Tuning a nanobody against a thioredoxin-like protein

The surface this nanobody covers is a largely acidic strand and the leucine-bearing loops beside it, on a thioredoxin-like fold domain-containing protein from Acidobacteriota. Every structure and binding effect here is computed rather than measured.

Target sequence: MAYFSDPDARVLADRLQSLQSPVRLTFFTQSLDCESCPATKGILDGLAAASPLVTVDEHDLLLDKGLAETMGIERAPAVAVVGETDPGVRFYGAPEGYELVSLLDAILAVSANDSGLSATTRQRLVGLTEALHLQVFSTPT

Starting nanobody: EVQLVESGGGLVQAGESLRLSCAASGSIFGIRNMGWYRQPPGKQREGVAAISSAGVTIYAESVKGRFAISKANAKNTVYLQMNSLRPEDTAVYYCKVVTRRPTYWGQGTQVTVSS

Backbone model:
Amino acid sequence: MAYFSDPDARVLADRLQSLQSPVRLTFFTQSLDCESCPATKGILDGLAAASPLVTVDEHDLLLDKGLAETMGIERAPAVAVVGETDPGVRFYGAPEGYELVSLLDAILAVSANDSGLSATTRQRLVGLTEALHLQVFSTPT
Amino acid sequence: EVQLVESGGGLVQAGESLRLSCAASGSIFGIRNMGWYRQPPGKQREGVAAISSAGVTIYAESVKGRFAISKANAKNTVYLQMNSLRPEDTAVYYCKVVTRRPTYWGQGTQVTVSS
């Protein structure tokens, strides 16, 4: 199922064409009993289709429990926005409507912060990550 | 790229068994998770069973104790042993393979369980 209108898909592709560093969308699905997981995958695949610098790295919350615990992910669907390092940005639920804008902003911010990373830059990102463990709740709009 | 070949479906009577097979070929060393989904007539596709590269298994509650997922690493093949089949197990069964990048789906194999 396509989750982007043609105008919205063009806007997203234009915005994501400005990316300078790769961004990995680490997606935790749940193979059993997850109504919103297919929609989330469709949105993430649409973002990856809009830019060669955006990739989706799919895991299962139950089958990949060790990674989920390491990343602090306790429910599905979940998306971690990861650059060269993991800044701690997490989204929960299907990122539809205004939540998609927040996800796009996170992708752009992570990509921008990865260029020319230094020890000082990594220190700032760790501090920001601890303050910004946001839960984004998806609601249809 | 990964190619999937499913086999083992068919028509059986309630209480009988079937074994489904899904052989993966191509760029197989990146496989993380393999599993089986099914789509009953007029219903959405649902997860049945899955197995990780480390051998961790999960099962839908409706099939626990009757179905067993396993893999043969030397053949890059995942199996679904389906025992004590019931008419509600009638569905198209799909193999799913998760790699680092894309997720791959088989073409599906029909399982029909008559009462």
């Amino acid at each position: 199922m396509a989750y982007f209108s043609d105008p919205d898909a063009r806007v997203l592709a234009d915005r994501l064409q400005s990316l300078q560093s790769p961004v990995r969308l680490t997606f935790f699905t749940q193979s059993l009993d997850c109504e919103s997981c297919p929609a989330t995958k469709g949105i993430l695949d649409g973002l990856a289709a809009a830019s060669p610098l955006v990739t989706v790295d799919e895991h299962d919350l139950l089958l990949d429990k060790g990674l989920a615990e390491t990343m602090g992910i306790e429910r599905a669907p979940a998306v971690a926005v990861v650059g060269e390092t993991d800044p701690g940005v997490r989204f929960y639920g299907a990122p539809e409507g205004y939540e998609l804008v927040s996800l796009l902003d996170a992708i752009l911010a992570v990509s921008a912060n990865d260029s020319g990373l230094s020890a000082t830059t990594r220190q700032r990102l760790v501090g920001l990550t601890e303050a910004l463990h946001l839960q984004v709740f998806s609601t249809p709009t | 790229e990964v190619q999937l070949v499913e086999s083992g479906g068919g028509l059986v009577q309630a209480g009988e068994s079937l074994r489904l097979s899904c052989a993966a070929s191509g760029s197989i060393f990146g496989i993380r998770n393999m599993g089986w989904y099914r789509q009953p007539p007029g219903k959405q596709r649902e997860g049945v069973a899955a197995i990780s590269s480390a051998g961790v298994t999960i099962y839908a509650e409706s099939v626990k104790g009757r179905f067993a997922i396993s893999k043969a690493n030397a053949k890059n093949t995942v199996y679904l042993q389906m025992n004590s089949l019931r008419p509600e197990d009638t569905a198209v069964y799909y193999c799913k393979v998760v790699t680092r990048r894309p997720t791959y789906w088989g073409q599906g194999t029909q399982v029909t369980v008559s009462s």

Residues are numbered sequentially along each chain, not by an antibody scheme. All mutations are in the binder, and each mutant is compared with the parent sequence, the best design up to that point.

Q: The binder's Val56, in CDR2, rests against target Leu63. Is p.Val56Tyr predicted to raise, lower or preserve binding?

A: It lowers predicted binding, and the parent sequence stays. The mutant cannot be placed on the target with confidence. A large aromatic ring may fit poorly where the compact valine meets the leucine.

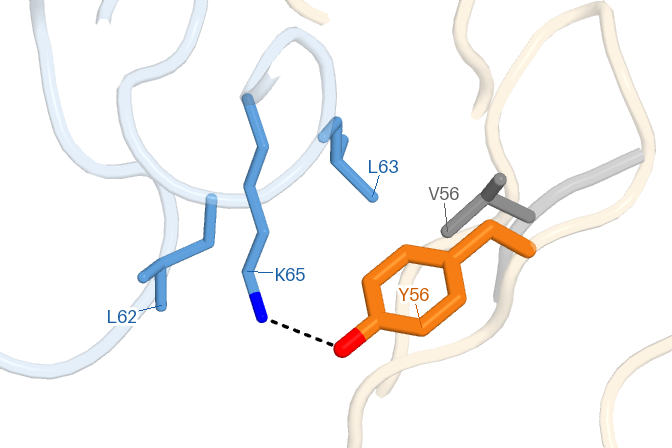
The site of p.Val56Tyr with target Leu62, Leu63 and Lys65; close-ups show old side chains in gray, new ones in orange and target residues in blue. Throughout, dashed lines are the polar contacts of just the one model drawn; the description keeps to bonds found in a majority of the models.

Q: The binder's Phe29, in CDR1, has no lasting contact with the target, while its Arg100, in CDR3, lies near target Arg24. Good or bad for predicted binding: p.Phe29Ser with p.Arg100Met?

A: Good, and both mutations enter the parent sequence. Ser29 also makes no lasting contact, and Met100 grazes target Val56 and Asp57. Neutral methionine plausibly relieves repulsion between the arginines, although the paired change leaves the credit uncertain.

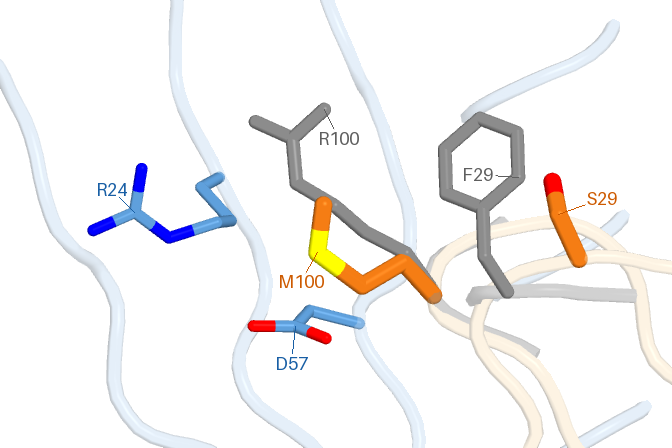
The p.Arg100Met and p.Phe29Ser mutant, with target Arg24 and Asp57.

Q: The binder's Tyr59, in CDR2, only brushes target Leu32. How does predicted affinity change with p.Tyr59His?

A: Predicted affinity rises, and the mutation is carried forward. The smaller histidine ring brushes Leu32 much as tyrosine does, so the contacts do not explain the gain.

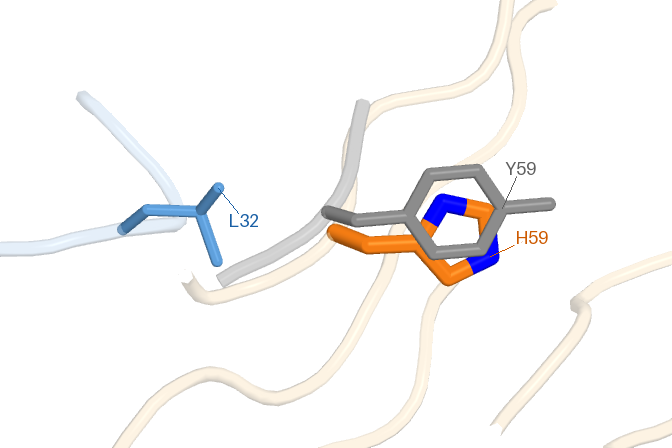
The site of p.Tyr59His, with target Leu32.

Q: The binder's Arg32, in CDR1, forms a salt bridge with target Asp57, hydrogen bonds to the Glu58 backbone, and both hydrogen bonds to and leans on His59. The binder's Thr103, in CDR3, hydrogen bonds to target Glu58. How would p.Arg32Lys with p.Thr103Ala change modelled engagement?

A: It weakens modelled engagement greatly, so neither mutation is kept. No reliable binding position emerges. Lysine retains the charge but lacks arginine's flat guanidinium group, which can hold several partners at once, and alanine has no hydroxyl for Glu58. Either loss could be responsible.

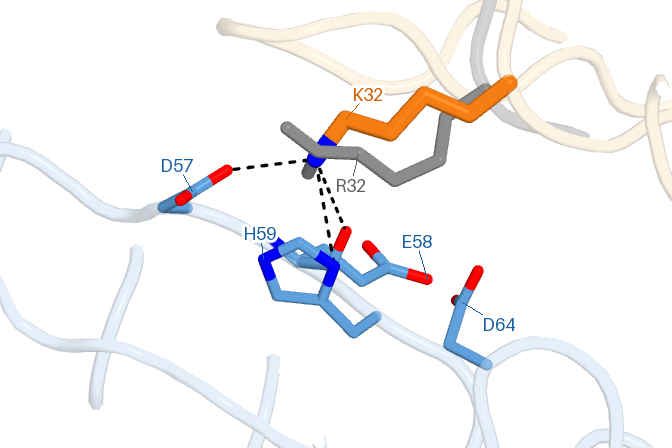
The site of p.Arg32Lys, with target Asp57, Glu58, His59 and Asp64.

Q: In the current parent sequence, Val56 lightly touches target Leu63, and Thr103 hydrogen bonds to target Glu58. Is p.Val56Trp with p.Thr103His a predicted upgrade?

A: No, a large predicted downgrade, and both are dropped. The complex has no dependable arrangement. Tryptophan may share tyrosine's apparent difficulty at this position, but histidine may also be unable to stand in for threonine's short hydroxyl-bearing side chain.

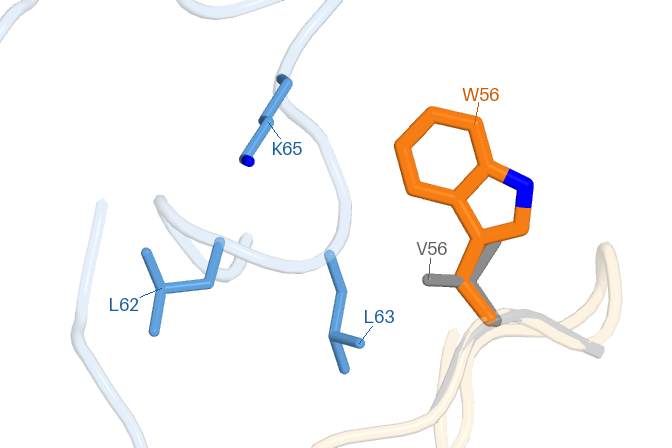
The site of p.Val56Trp, overlaid on the parent's pose, with target Leu62, Leu63 and Lys65.

Q: The binder's His59 skims target Leu32, and its Thr103 hydrogen bonds to target Glu58. Is p.His59Tyr with p.Thr103Ser expected to raise, lower or preserve binding?

A: It lowers expected binding, leaving the parent sequence in place. Tyr59 still skims Leu32, while Ser103 hydrogen bonds to target Lys41 as well as Glu58. Undoing the earlier gain from histidine could account for the decline, so serine is not necessarily at fault.

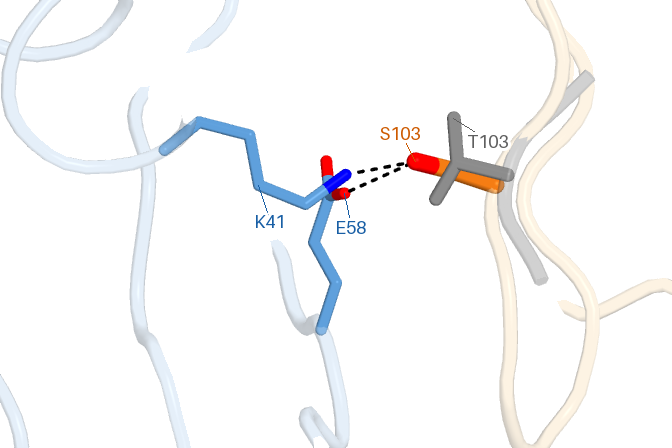
The site of p.Thr103Ser, with target Lys41 and Glu58.

Q: The binder's Arg32 holds the target strand from Asp57 to His59, while its Pro102, in CDR3, has no consistent target contact. Good or bad for predicted binding: p.Arg32Asn with p.Pro102Gly?

A: Very bad, and the mutant is set aside. Its placement on the target is uncertain. Asparagine is short and neutral, so it cannot form the salt bridge to Asp57. Trading rigid proline for flexible glycine may also loosen CDR3.

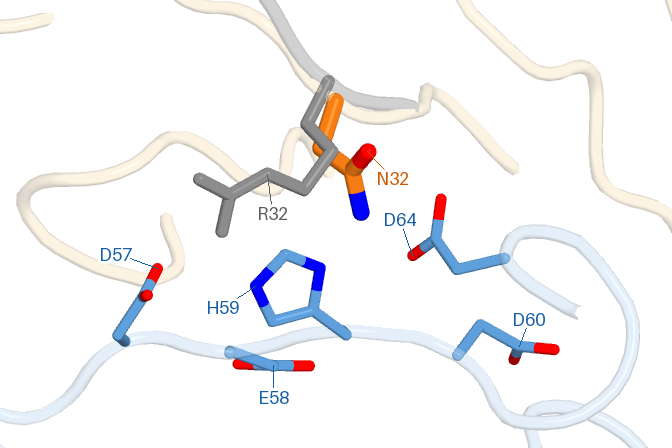
The site of p.Arg32Asn, overlaid on the parent's pose, with target Asp57, Glu58, His59, Asp60 and Asp64.

Q: The binder's Arg32 again starts in contact with target Asp57, Glu58 and His59. What happens to predicted affinity with p.Arg32Gln alone?

A: Predicted affinity falls steeply, and arginine stays. No convincing complex is found, and this time the loss traces to one position. Glutamine can hydrogen bond but has neither arginine's charge nor its reach. Taken with the lysine mutant, this suggests that the strand favors the whole guanidinium group.

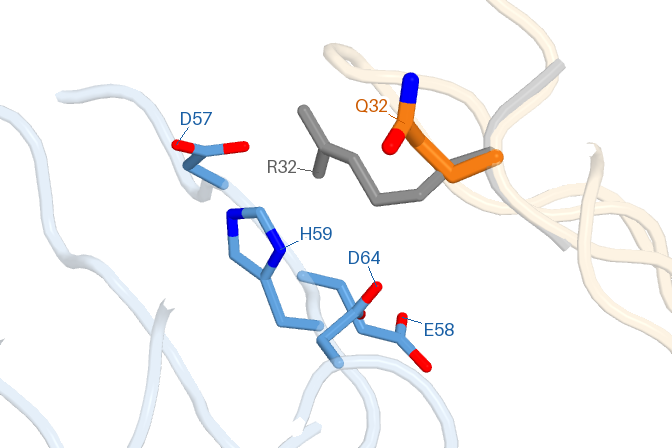
The site of p.Arg32Gln, overlaid on the parent's pose, with target Asp57, Glu58, His59 and Asp64.

Q: The binder's Ser52, in CDR2, sits against target Leu63. How would p.Ser52Leu change modelled engagement?

A: It weakens modelled engagement sharply and is not retained. The nanobody finds no trustworthy position on the target. Although leucines often pack well together, this site may need a polar group or be unable to accommodate a branched hydrocarbon.

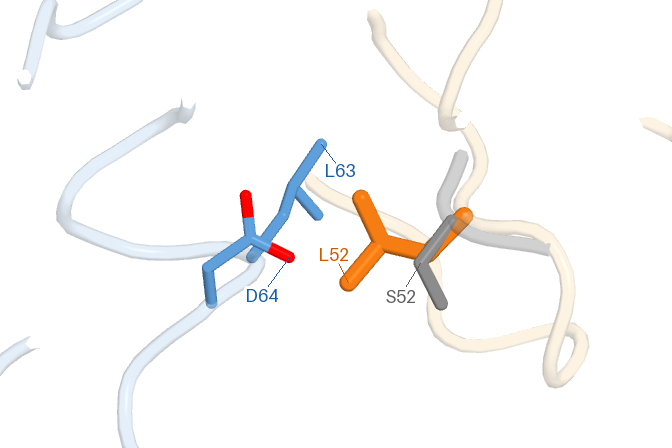
The site of p.Ser52Leu, overlaid on the parent's pose, with target Leu63 and Asp64.

Q: In the binder's CDR3, Val98 lies against target Glu58, and Arg101 grazes target Thr55 and Val56. Is p.Val98Ile with p.Arg101Glu a predicted upgrade?

A: No, more of a sidegrade, so the parent sequence is unchanged. Ile98 lies against Glu58, Glu101 grazes only Val56, and the binder's Asn33 picks up a hydrogen bond to target Asp64. Isoleucine appears to do valine's job, and the charge at position 101 seems to matter little, unless opposing effects cancel.

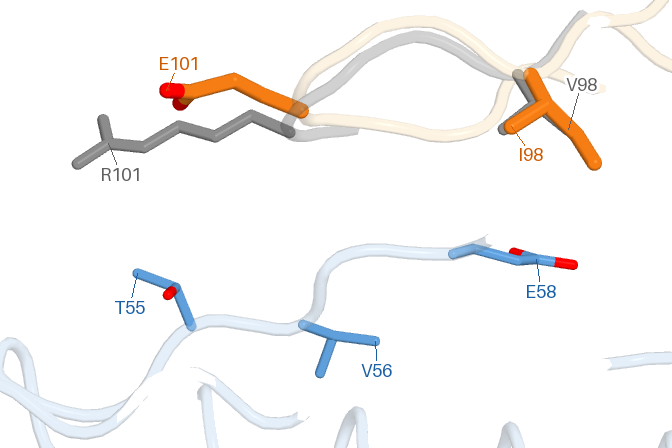
The p.Arg101Glu and p.Val98Ile mutant, with target Thr55, Val56 and Glu58.

Q: In the binder's CDR2, Val56 brushes target Leu63, and Ile58 nestles among target Leu32, Leu62 and Leu63. Is p.Val56Ala with p.Ile58Thr predicted to raise, lower or preserve binding?

A: It lowers predicted binding drastically, and both are discarded. The mutant's docking is unresolved. Both mutations strip hydrophobic surface from the side facing the leucines, and threonine adds a hydroxyl there. That probably weakens packing, though their shares cannot be separated.

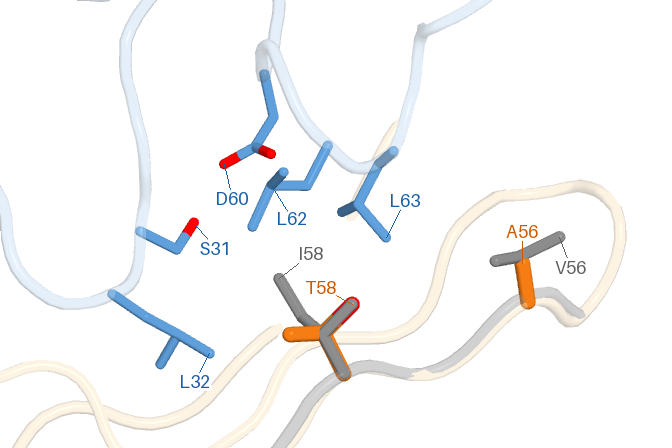
The p.Ile58Thr and p.Val56Ala mutant, overlaid on the parent's pose, with target Ser31, Leu32, Asp60, Leu62 and Leu63.

Q: The binder's Ile58 contacts the same target leucines, and its Arg101 skims target Thr55 and Val56. Good or bad for predicted binding: p.Ile58Val with p.Arg101His?

A: Bad, and the parent sequence stands. Val58 still meets Leu32, Leu62 and Leu63, while His101 skims only target Val56. Valine is one carbon smaller than isoleucine and may fill the leucine patch less snugly, but histidine could also contribute.

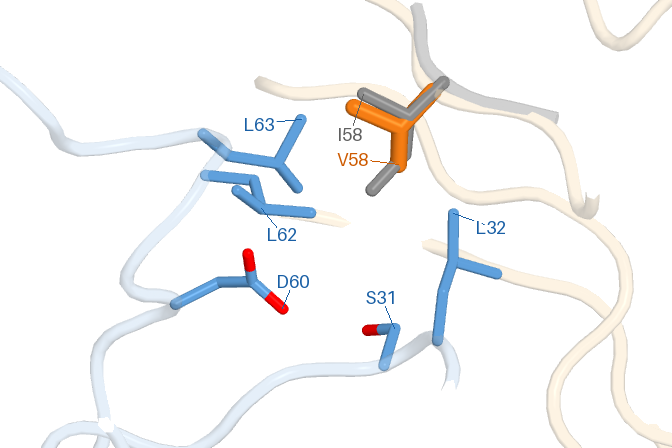
The site of p.Ile58Val, with target Ser31, Leu32, Asp60, Leu62 and Leu63.

Q: The binder's Ile58 occupies the target's leucine patch, and its Thr103 hydrogen bonds to target Glu58. How does predicted affinity respond to p.Ile58Ser with p.Thr103Ser?

A: Predicted affinity falls a long way, and neither is adopted. No credible bound arrangement results. Ser103 keeps its hydrogen bond in the earlier mutant that carries it, so the likelier cause is Ser58, which is small and polar and offers the leucines little to pack against.

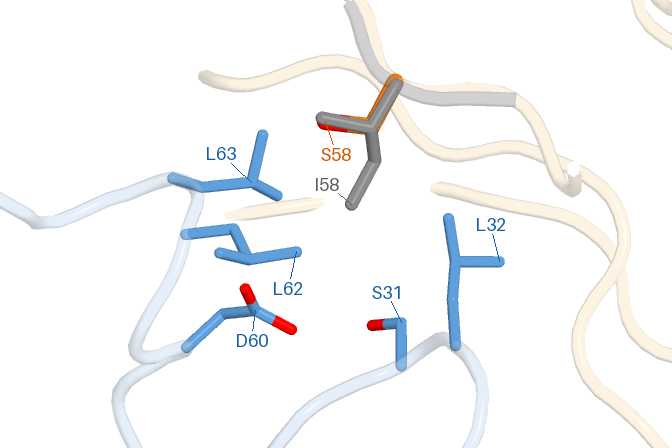
The site of p.Ile58Ser, overlaid on the parent's pose, with target Ser31, Leu32, Asp60, Leu62 and Leu63.

Q: The binder's Ile58 rests on target Leu32, Leu62 and Leu63, while its Lys96, in CDR3, forms a salt bridge with target Glu58. How would p.Ile58Arg with p.Lys96Thr change modelled engagement?

A: It weakens modelled engagement severely, so both original residues remain. The mutant cannot be docked reliably. Arginine brings a charge to a greasy patch, and threonine removes the charge that pairs with Glu58. Either might be enough.

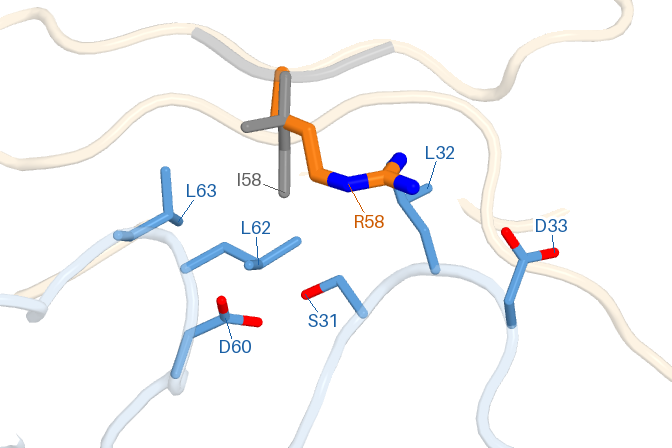
The site of p.Ile58Arg, overlaid on the parent's pose, with target Ser31, Leu32, Asp33, Asp60, Leu62 and Leu63.

Q: The binder's Ser52 sits against target Leu63, and its Arg101 lightly touches target Thr55 and Val56. Is p.Ser52Asn with p.Arg101Gly a predicted upgrade?

A: Yes, a predicted upgrade, and both join the parent sequence. Asn52 still rests on Leu63 and adds a hydrogen bond to its backbone, while Gly101 just brushes target Val56. The new bond is a plausible reason, though glycine may help too. Asparagine is close to leucine in size, so polarity and shape seem to matter more here than bulk.

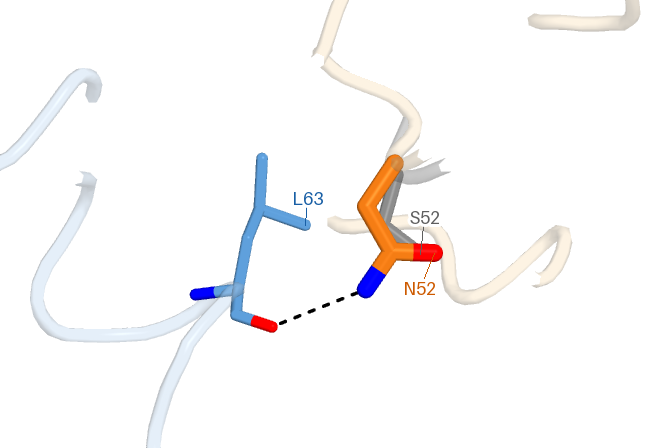
The site of p.Ser52Asn, with target Leu63.

This mutant is the best design overall, carrying p.Phe29Ser, p.Ser52Asn, p.Tyr59His, p.Arg100Met and p.Arg101Gly. It is predicted to bind far better than the starting nanobody, with moderate confidence in the modelled interface.

Final nanobody: EVQLVESGGGLVQAGESLRLSCAASGSISGIRNMGWYRQPPGKQREGVAAINSAGVTIHAESVKGRFAISKANAKNTVYLQMNSLRPEDTAVYYCKVVTMGPTYWGQGTQVTVSS

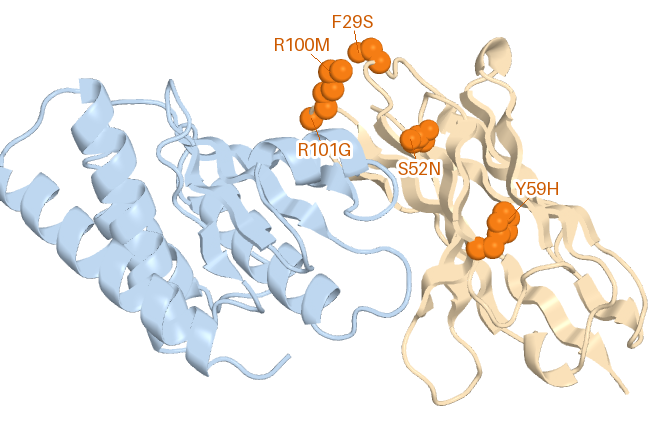
The whole final complex, with the target in pale blue, the binder in pale orange and side chains that differ from the start as orange spheres.

Along the target's acidic strand, the predictions favor arginine at binder position 32, spanning Asp57 to His59. Target Glu58 is served by a positive charge at binder position 96, a branched hydrophobic residue at 98 and a small hydroxyl-bearing residue at 103, which can also reach target Lys41. These CDR3 preferences are less certain because they are tested only in pairs.

At the target's leucines, the predictions favor isoleucine at binder position 58, valine at 56 and a polar residue at 52, ideally one like asparagine that reaches the Leu63 backbone. The binder's Asn33 also rests on Leu63, and its framework Tyr37 hydrogen bonds to target Ser31, though neither is varied. At the rim, histidine is preferred to tyrosine at binder position 59.

The predictions argue against replacing the binder's Arg32, shrinking its Ile58 or making it polar, and placing aromatics at 56 or leucine at 52. More tentatively, they discourage a positive charge at binder position 100, beside target Arg24.